Mutational analysis of a minibinder against a CysJI operon transcriptional activator

The target was the CysJI operon transcriptional activator from Burkholderiales, possibly a single domain of it. Its binding site combined an exposed strand edge with neighboring helices and a largely nonpolar surface.

Target sequence: MTAFELDVGLIEGPSHQPELVVTPWLQDEMVVVAAPDSALARSSTAGERIPLRTLREAVWLVRETGSGTREATDQSLLPHLRSYRRSIELGSSEAIQRAAQEGLGVACLSAWVVNDALEAGRLCRVSTTLPRQLRQCHLVVHREKQSTPALLAFIAQADATAGAAR

Starting binder, 79 residues: MKILIELAPNSDKKVAKYKLRKVFEILSKLKERAKKDPEFAEKFKGEKFFIYIVMEKVKEGGEIEKSPEVVGPITLVEN

The two are predicted to dock like this:
Amino acid sequence: MTAFELDVGLIEGPSHQPELVVTPWLQDEMVVVAAPDSALARSSTAGERIPLRTLREAVWLVRETGSGTREATDQSLLPHLRSYRRSIELGSSEAIQRAAQEGLGVACLSAWVVNDALEAGRLCRVSTTLPRQLRQCHLVVHREKQSTPALLAFIAQADATAGAAR
Amino acid sequence: MKILIELAPNSDKKVAKYKLRKVFEILSKLKERAKKDPEFAEKFKGEKFFIYIVMEKVKEGGEIEKSPEVVGPITLVEN
Repeated sequence: MTAFELDVGLIEGPSHQPELVVTPWLQDEMVVVAAPDSALARSSTAGERIPLRTLREAVWLVRETGSGTREATDQSLLPHLRSYRRSIELGSSEAIQRAAQEGLGVACLSAWVVNDALEAGRLCRVSTTLPRQLRQCHLVVHREKQSTPALLAFIAQADATAGAAR
Repeated sequence: MKILIELAPNSDKKVAKYKLRKVFEILSKLKERAKKDPEFAEKFKGEKFFIYIVMEKVKEGGEIEKSPEVVGPITLVEN
């Protein structure tokens, strides 16, 4: 949000612009998913937290380099896996989900993206030894913008709504 | 009030839809409070809300930024 005509920005990731007041808003979680009948899903359903050594051997279904989704997957996985030993690049998260449902590999995607497949039982969330991979979305307001009663009330409500979800 | 929802490059449509729904939830709760509290309602007199949904284009390679999708005007209170 760099235009003075905008009142509130709702952005992903951190902001380092000193002219912006940055407040946490929504959190997304990156989750590992696989077909329900896959070995990983069955082990997870049986109560096992899948270890990193097993995750390193998986075929990872990933978006193209440069997409925001790929960057989020990499940030969640690569600090722990170091590299993808085996991967398949697909050009949409829908294609990734379909490939995962067919047992071609596992994916690490936003919970918001996979929620329908999880609820339908087409994919299972895999419990792993990875720390939770939370992504912070932020509310930003330009520091020099005059705060109106409406703006302040909106911000307070946004905070209350996000807090209730935690 | 002009609200920007900025999305990462080539973001999934479901991410955009989820964030938009959350903004609508905020506005809905503000509207409900305004119906019950005239002093609170006064904060929004004459206020119109516009939501701009813009996919962030990566700085690399000079990608063309698409025009924002606009939702609104939305009003919370009437005269």

The binder's first strand paired with the target strand from Asp7 to Leu10. Its first helix lay across target Trp112, Trp25 and Phe154, and its second helix met target Pro149, Ala150 and Ala153. All structures and outcomes here are predictions, with no measured affinity behind them. Mutations refer to the binder, and each trial was built on and compared with the current lead, initially the starting design.

Trial 1. M1N + R33L was disfavored by the calculation. Binder Met1, at the tip of the first strand, had packed against target Asp7, Ala150, Leu151 and Phe154. Asparagine hydrogen-bonded to target Thr148 but kept only Leu151 of the old partners, probably being too short and polar for this patch. Position 33 grazed target Gln157 with either side chain.

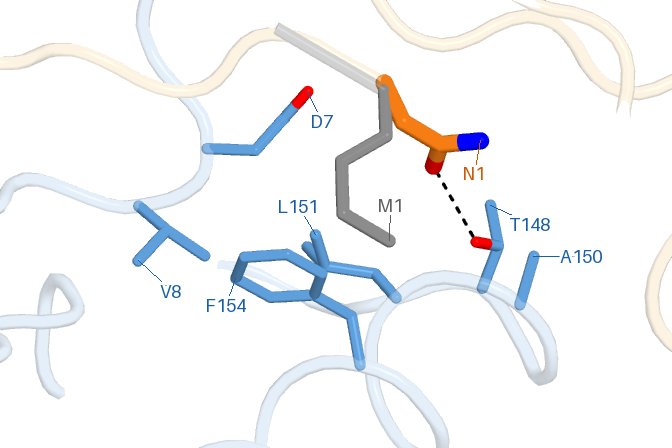
M1N near target Thr148, Leu151 and Phe154, with the old side chain in gray, the new one in orange and target residues in blue. These views use one predicted model apiece and draw its polar contacts as dashes; the description keeps to bonds found in a majority of the models.

Trial 2. L4T + E6K + K14Y + R33L left predicted affinity about the same. Binder Thr4 and Lys6 preserved the backbone pairing, and Lys6 reached target Ile11. In the first helix, Tyr14 traded a salt bridge with target Asp116 for a hydrogen bond and packing with target Glu94. Binder Arg21 took over the bridge, which may have compensated. The starting design remained the current lead.

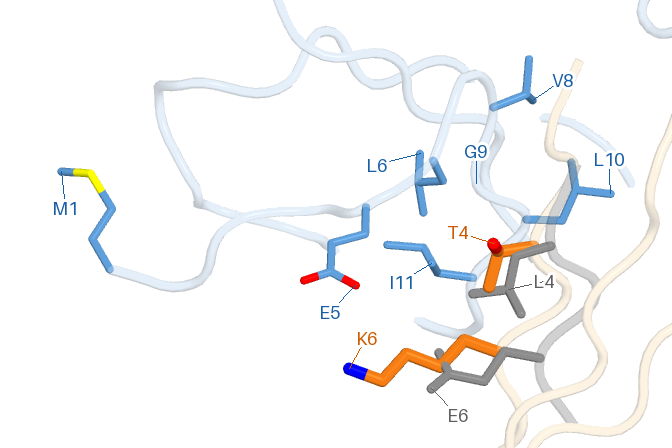
L4T and E6K beside target Leu6, Val8, Leu10 and Ile11.

Trial 3. E6L + A8R was predicted to strengthen binding and became the current lead. Binder Leu6 kept its backbone bond to target Leu10 and added packing on target Ile11. Further along the strand, Ala8 had hardly reached the target, whereas Arg8 formed a salt bridge with target Glu71. Binder Asn10 also gained a hydrogen bond to target Glu64. Both substitutions suited their neighbors chemically, but their contributions were not separated.

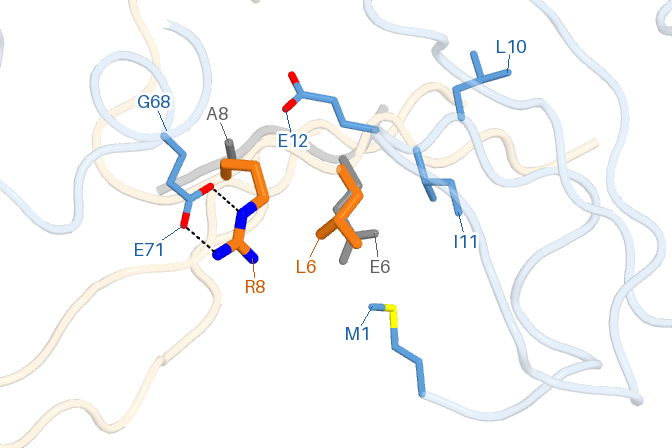
E6L and A8R with target Leu10, Ile11, Glu12 and Glu71.

Trial 4. M1I + R8M + K19R + K22I came out behind in the prediction. Binder Ile1 lost target Asp7 and Phe154, and uncharged Met8 could only pack against target Gly68 and Glu71. In the first helix, Arg19 kept the salt bridge to target Glu12 but left target Trp25 and Trp112, while Ile22 retained its predecessor's contacts. The lost aromatic packing was one plausible cause.

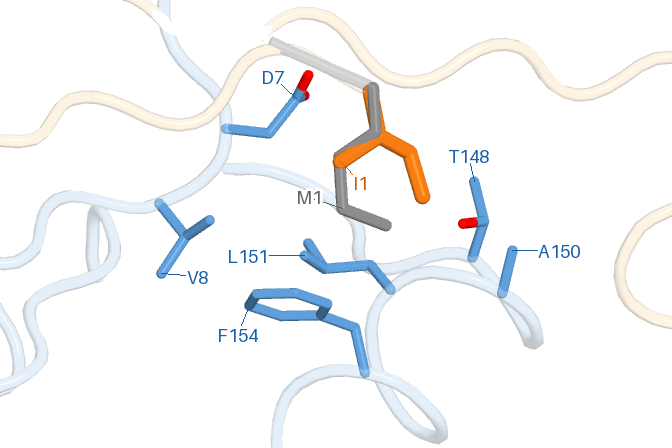
M1I near target Asp7, Ala150, Leu151 and Phe154.

Trial 5. K19Q + K22Y + K29S + E47P underperformed by a wide margin in silico. Binder Gln19 stayed on both tryptophans but lost the bridge to target Glu12. Tyr22 added target Ala165, and Ser29 still touched target Gln157. Pro47 lost target Ala150 and, lacking an amide hydrogen, may have disturbed the binder's second strand. Binder Arg8 also approached target Arg135, a like charge.

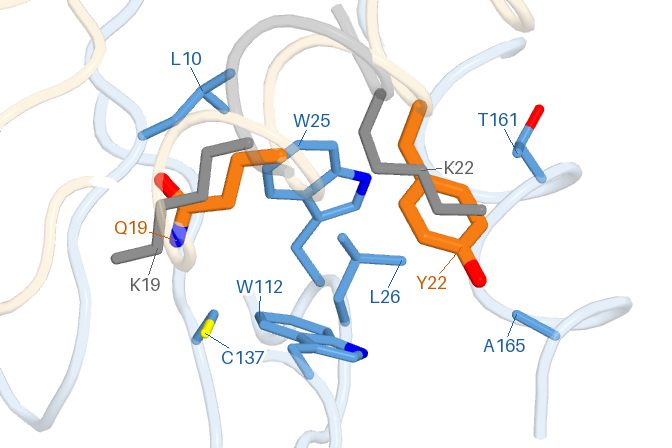
K19Q and K22Y near target Trp25, Leu26, Trp112 and Ala165.

Trial 6. L4N + K14L made little difference to predicted binding and was not retained. Binder Asn4 kept the backbone bonds to target Val8 and Leu10. Leu14 gave up lysine's bridge to target Asp116 and hydrogen bond to the target Val113 backbone, packing instead on Val113 and Glu94. The bridge from binder Arg8 to target Glu71 also disappeared, suggesting that neither salt bridge was essential.

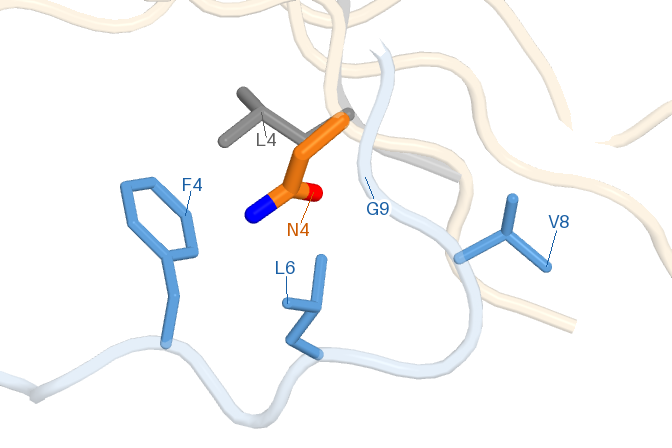
L4N beside target Phe4, Leu6, Val8 and Gly9.

Trial 7. With P9E + R33S, predicted affinity was lower. Binder Pro9, at the end of the first strand, had made a backbone hydrogen bond with target Gly68, whereas Glu9 only skimmed that loop. Binder Asn10 lost target Glu64, and position 33 had no stable contact before or after. Both bonds had also been lost in trial 6 without penalty, so the contacts did not fully explain the decline.

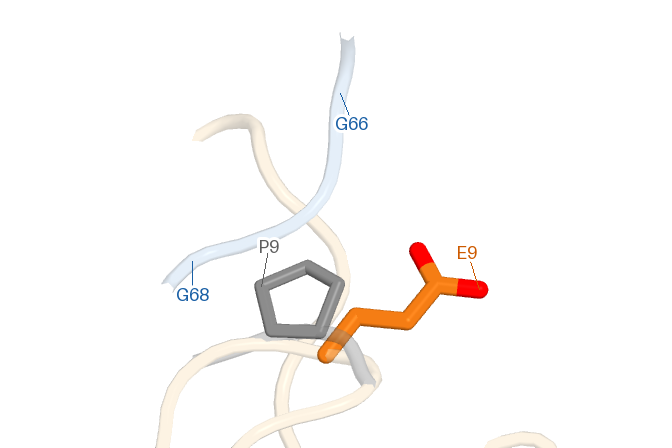
P9E next to target Gly66 and Gly68.

Trial 8. I5A + D12F + K22R + V58H was strongly disfavored by the calculation. No reliable binding pose emerged, so new contacts could not be assigned. In the current lead, binder loop residue Asp12 hydrogen-bonded to target Ser93, which a phenylalanine side chain cannot do. Binder Lys22 lay on target Trp25 and Leu26, while Ile5 and Val58 were marginal at the interface. No single mutation could be blamed.

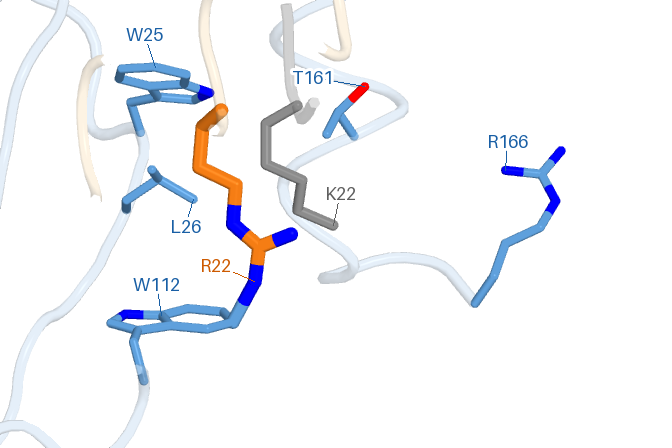
K22R near target Trp25, Leu26 and Thr161.

Trial 9. L27W + K29T was predicted to weaken binding greatly. Both positions, in the first helix, kept their partners, target Phe154 and Gln157 respectively. However, binder Lys19 and Val23 lost their packing on target Trp25. The bulky indole may have crowded the interface and nudged the helix, although the shorter side chain at position 29 could also have contributed.

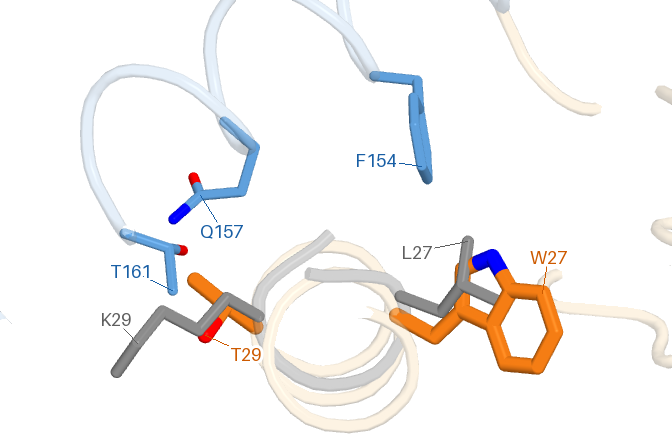
L27W and K29T against target Phe154, Gln157 and Thr161.

Trial 10. K19P + F49Y fell far behind in the prediction. Binder Pro19 retained target Trp112 but lost Trp25 and the bridge to Glu12. Proline also interrupts a helix's backbone hydrogen bonds, making it the likelier cause. Position 49, in the second strand, had only a glancing contact with target Phe154 with either ring.

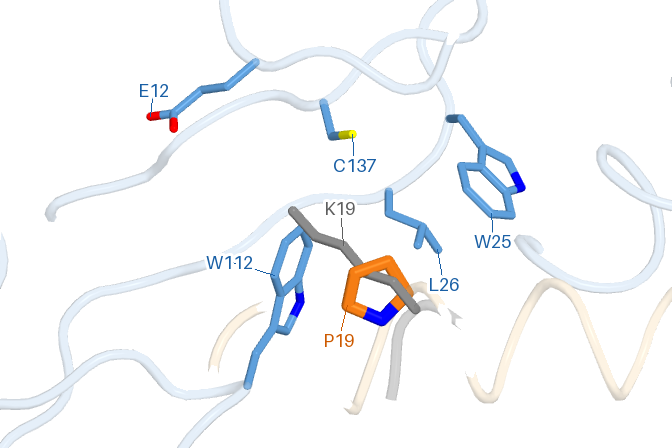
K19P among target Glu12, Trp25 and Trp112.

Trial 11. L4R + I5D + V15T + K43I underperformed in silico. The pose shifted, and neither binder Arg4 nor Asp5 held a stable target contact. Position 4 thus lost its backbone bonds to target Val8 and Leu10, and binder Met1 left its patch. Thr15 and Ile43 stayed on target Trp112 and Pro149, respectively. The new charges probably disrupted strand pairing beside this nonpolar surface.

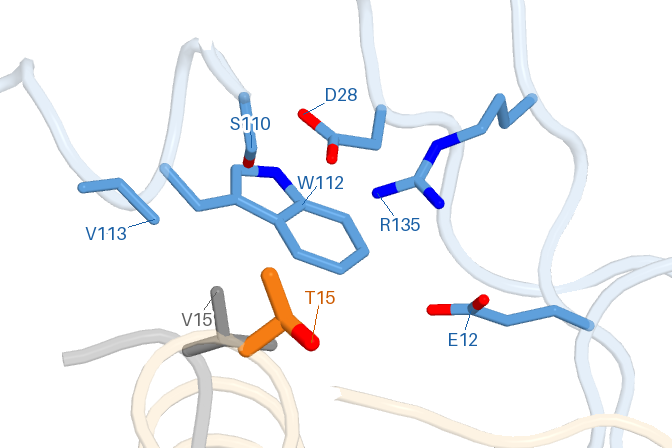
V15T near target Ser110, Trp112 and Val113.

Trial 12. L4M + R8Q + F40M + F49W was neutral in the calculation and was not retained. Binder Met4 preserved the pairing, and Gln8 exchanged the bridge to target Glu71 for a hydrogen bond to target Arg135. Trp49 gained packing on target Ala150 and Phe154, but Met40 nearly lost target Ala153 and binder Met1 lost Phe154. Gains and losses may have canceled.

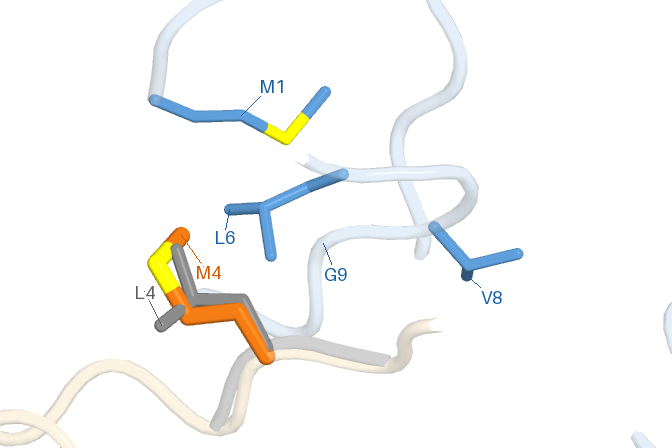
L4M beside target Met1, Leu6 and Val8.

Trial 13. For L6E + K14E, the calculation pointed to weaker binding. Binder Glu6 kept leucine's contacts with target Leu10 and Ile11. Glu14 still packed on target Val113 but lost the hydrogen bond to its backbone and the bridge to target Asp116. Since variants with tyrosine or leucine at position 14 had been tolerated, repulsion from Asp116 seemed a better explanation than the missing bridge, though L6E may have contributed.

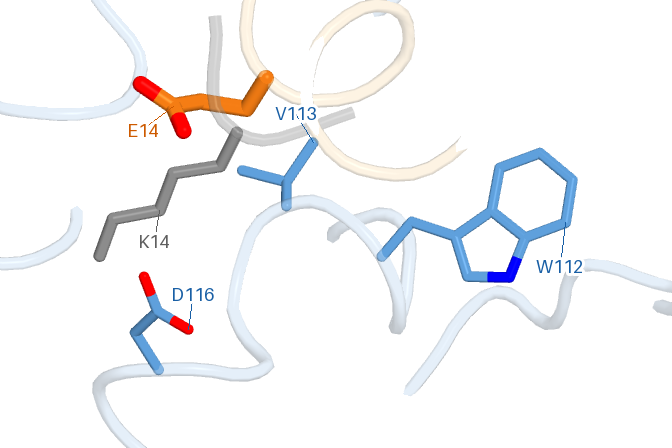
K14E near target Trp112, Val113 and Asp116.

Trial 14. Predicted affinity was much lower for M1W + D12Y. Binder Trp1 kept all of methionine's partners. Tyr12 lost the hydrogen bond to target Ser93 and lodged against target Thr69, Ala72, Ser110 and Val113, while nearby binder Arg8 and Pro9 lost their bonds to target Glu71 and Gly68. Together with trial 8, this suggested that an aromatic ring fitted poorly at position 12, although neither trial isolated it.

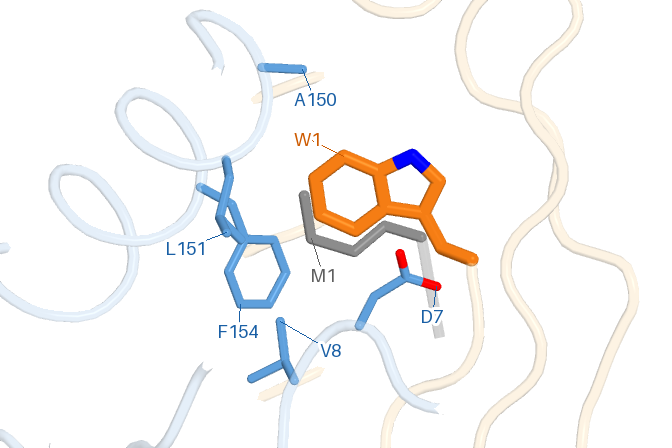
M1W against target Asp7, Ala150, Leu151 and Phe154.

Trial 15. L4N + P9V + K14L + K19L outperformed the current lead in silico and replaced it. The pose shifted, with the first strand sliding by about two residues. Binder Asn4 now paired with target Asp7 and Val8 and hydrogen-bonded to the target Glu5 backbone. Binder Met1 left its patch, Ile3 reached target Ala150, and Ile5 packed on target Val8 and Phe154.

Binder Val9 lacked proline's bond to target Gly68 and only brushed Glu12, while Leu14 packed as in trial 6. Leu19 gave up the bridge to target Glu12 but kept Trp25 and Trp112, whose rings suit a nonpolar, helix-forming residue. Because L4N + K14L alone had been neutral, the gain appeared to require P9V, K19L or both.

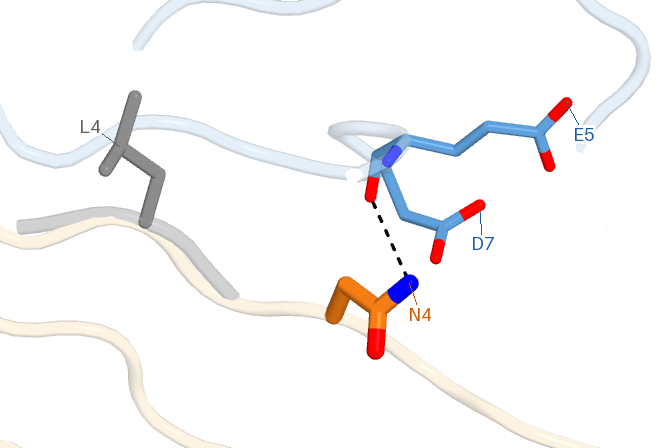
L4N near target Glu5 and Asp7, with the old binder laid onto the new pose.

Trial 16. L6R + K48E left predicted binding essentially unchanged and was not retained. Binder Arg6 lost target Ile11 but kept its packing on target Leu6 and its backbone bonds to target Val8 and Leu10, which apparently mattered more. Position 48, in the second strand, made no lasting target contact with either charge.

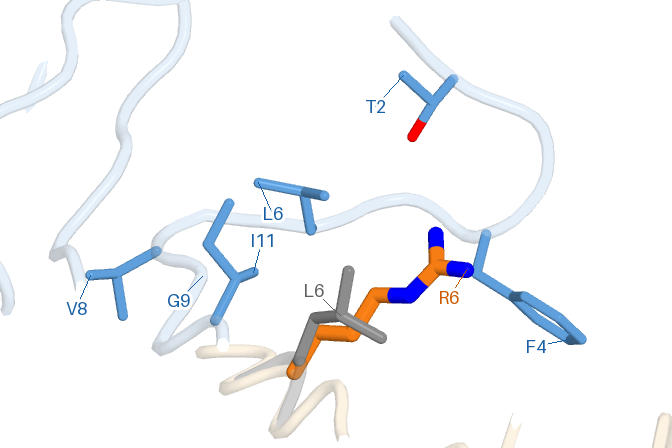
L6R beside target Leu6, Val8 and Ile11.

Trial 17. L30Q + K43V came out behind in the prediction. Binder Leu30, in the first helix, had packed on target Ala153, Phe154 and Gln157. Glutamine hydrogen-bonded to the Ala153 backbone but kept only the packing on Phe154. In the second helix, Val43 retained target Pro149 and added Ala150, so the polar residue at position 30 was the more probable liability.

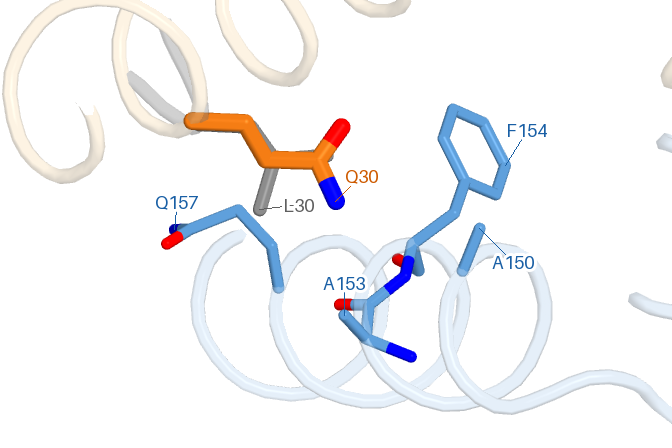
L30Q against target Ala153, Phe154 and Gln157.

The best design overall came from trial 15 and carried L4N + E6L + A8R + P9V + K14L + K19L. Its interface was modeled with confidence, and it was predicted to bind more strongly than the starting design.

Final sequence: MKINILLRVNSDKLVAKYLLRKVFEILSKLKERAKKDPEFAEKFKGEKFFIYIVMEKVKEGGEIEKSPEVVGPITLVEN

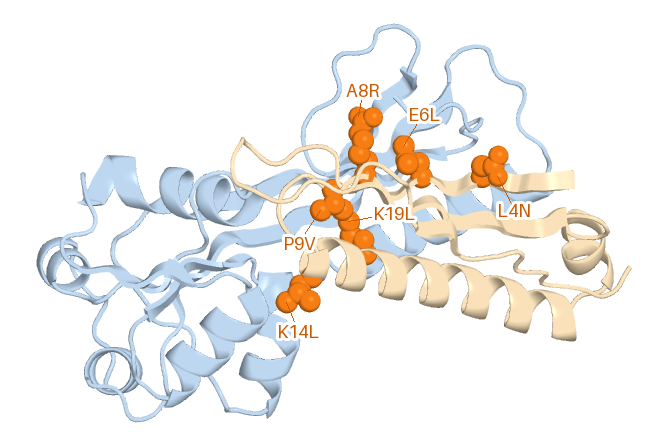
The final complex, with the target in pale blue, the binder in pale orange and side chains that differ from the start as orange spheres.

The predictions favored a binder that paired with the target strand from Asp7 to Glu12 through the backbone of binder positions 4, 6 and 8. Side chains could vary where that pairing survived. The final design placed nonpolar residues against the target's aromatic surface: binder Val15, Tyr18 and Leu19 on Trp112, Leu19 also on Trp25, and Ile5, Val23, Ile26, Leu27, Leu30 and Phe49 on Phe154. Binder Phe40 and Phe44 covered target Ala153. A small polar residue was favored at binder position 12, where aspartate hydrogen-bonded to target Thr69 and Ser93, whereas individual salt bridges appeared replaceable.

The disfavored variants suggested avoiding aromatic rings at binder position 12, tryptophan at 27, proline at 19 or 47, paired charges at 4 and 5, acidic residues at 9 or 14, and a polar residue at 30. Because every trial combined mutations, these preferences remained inferences from the predictions.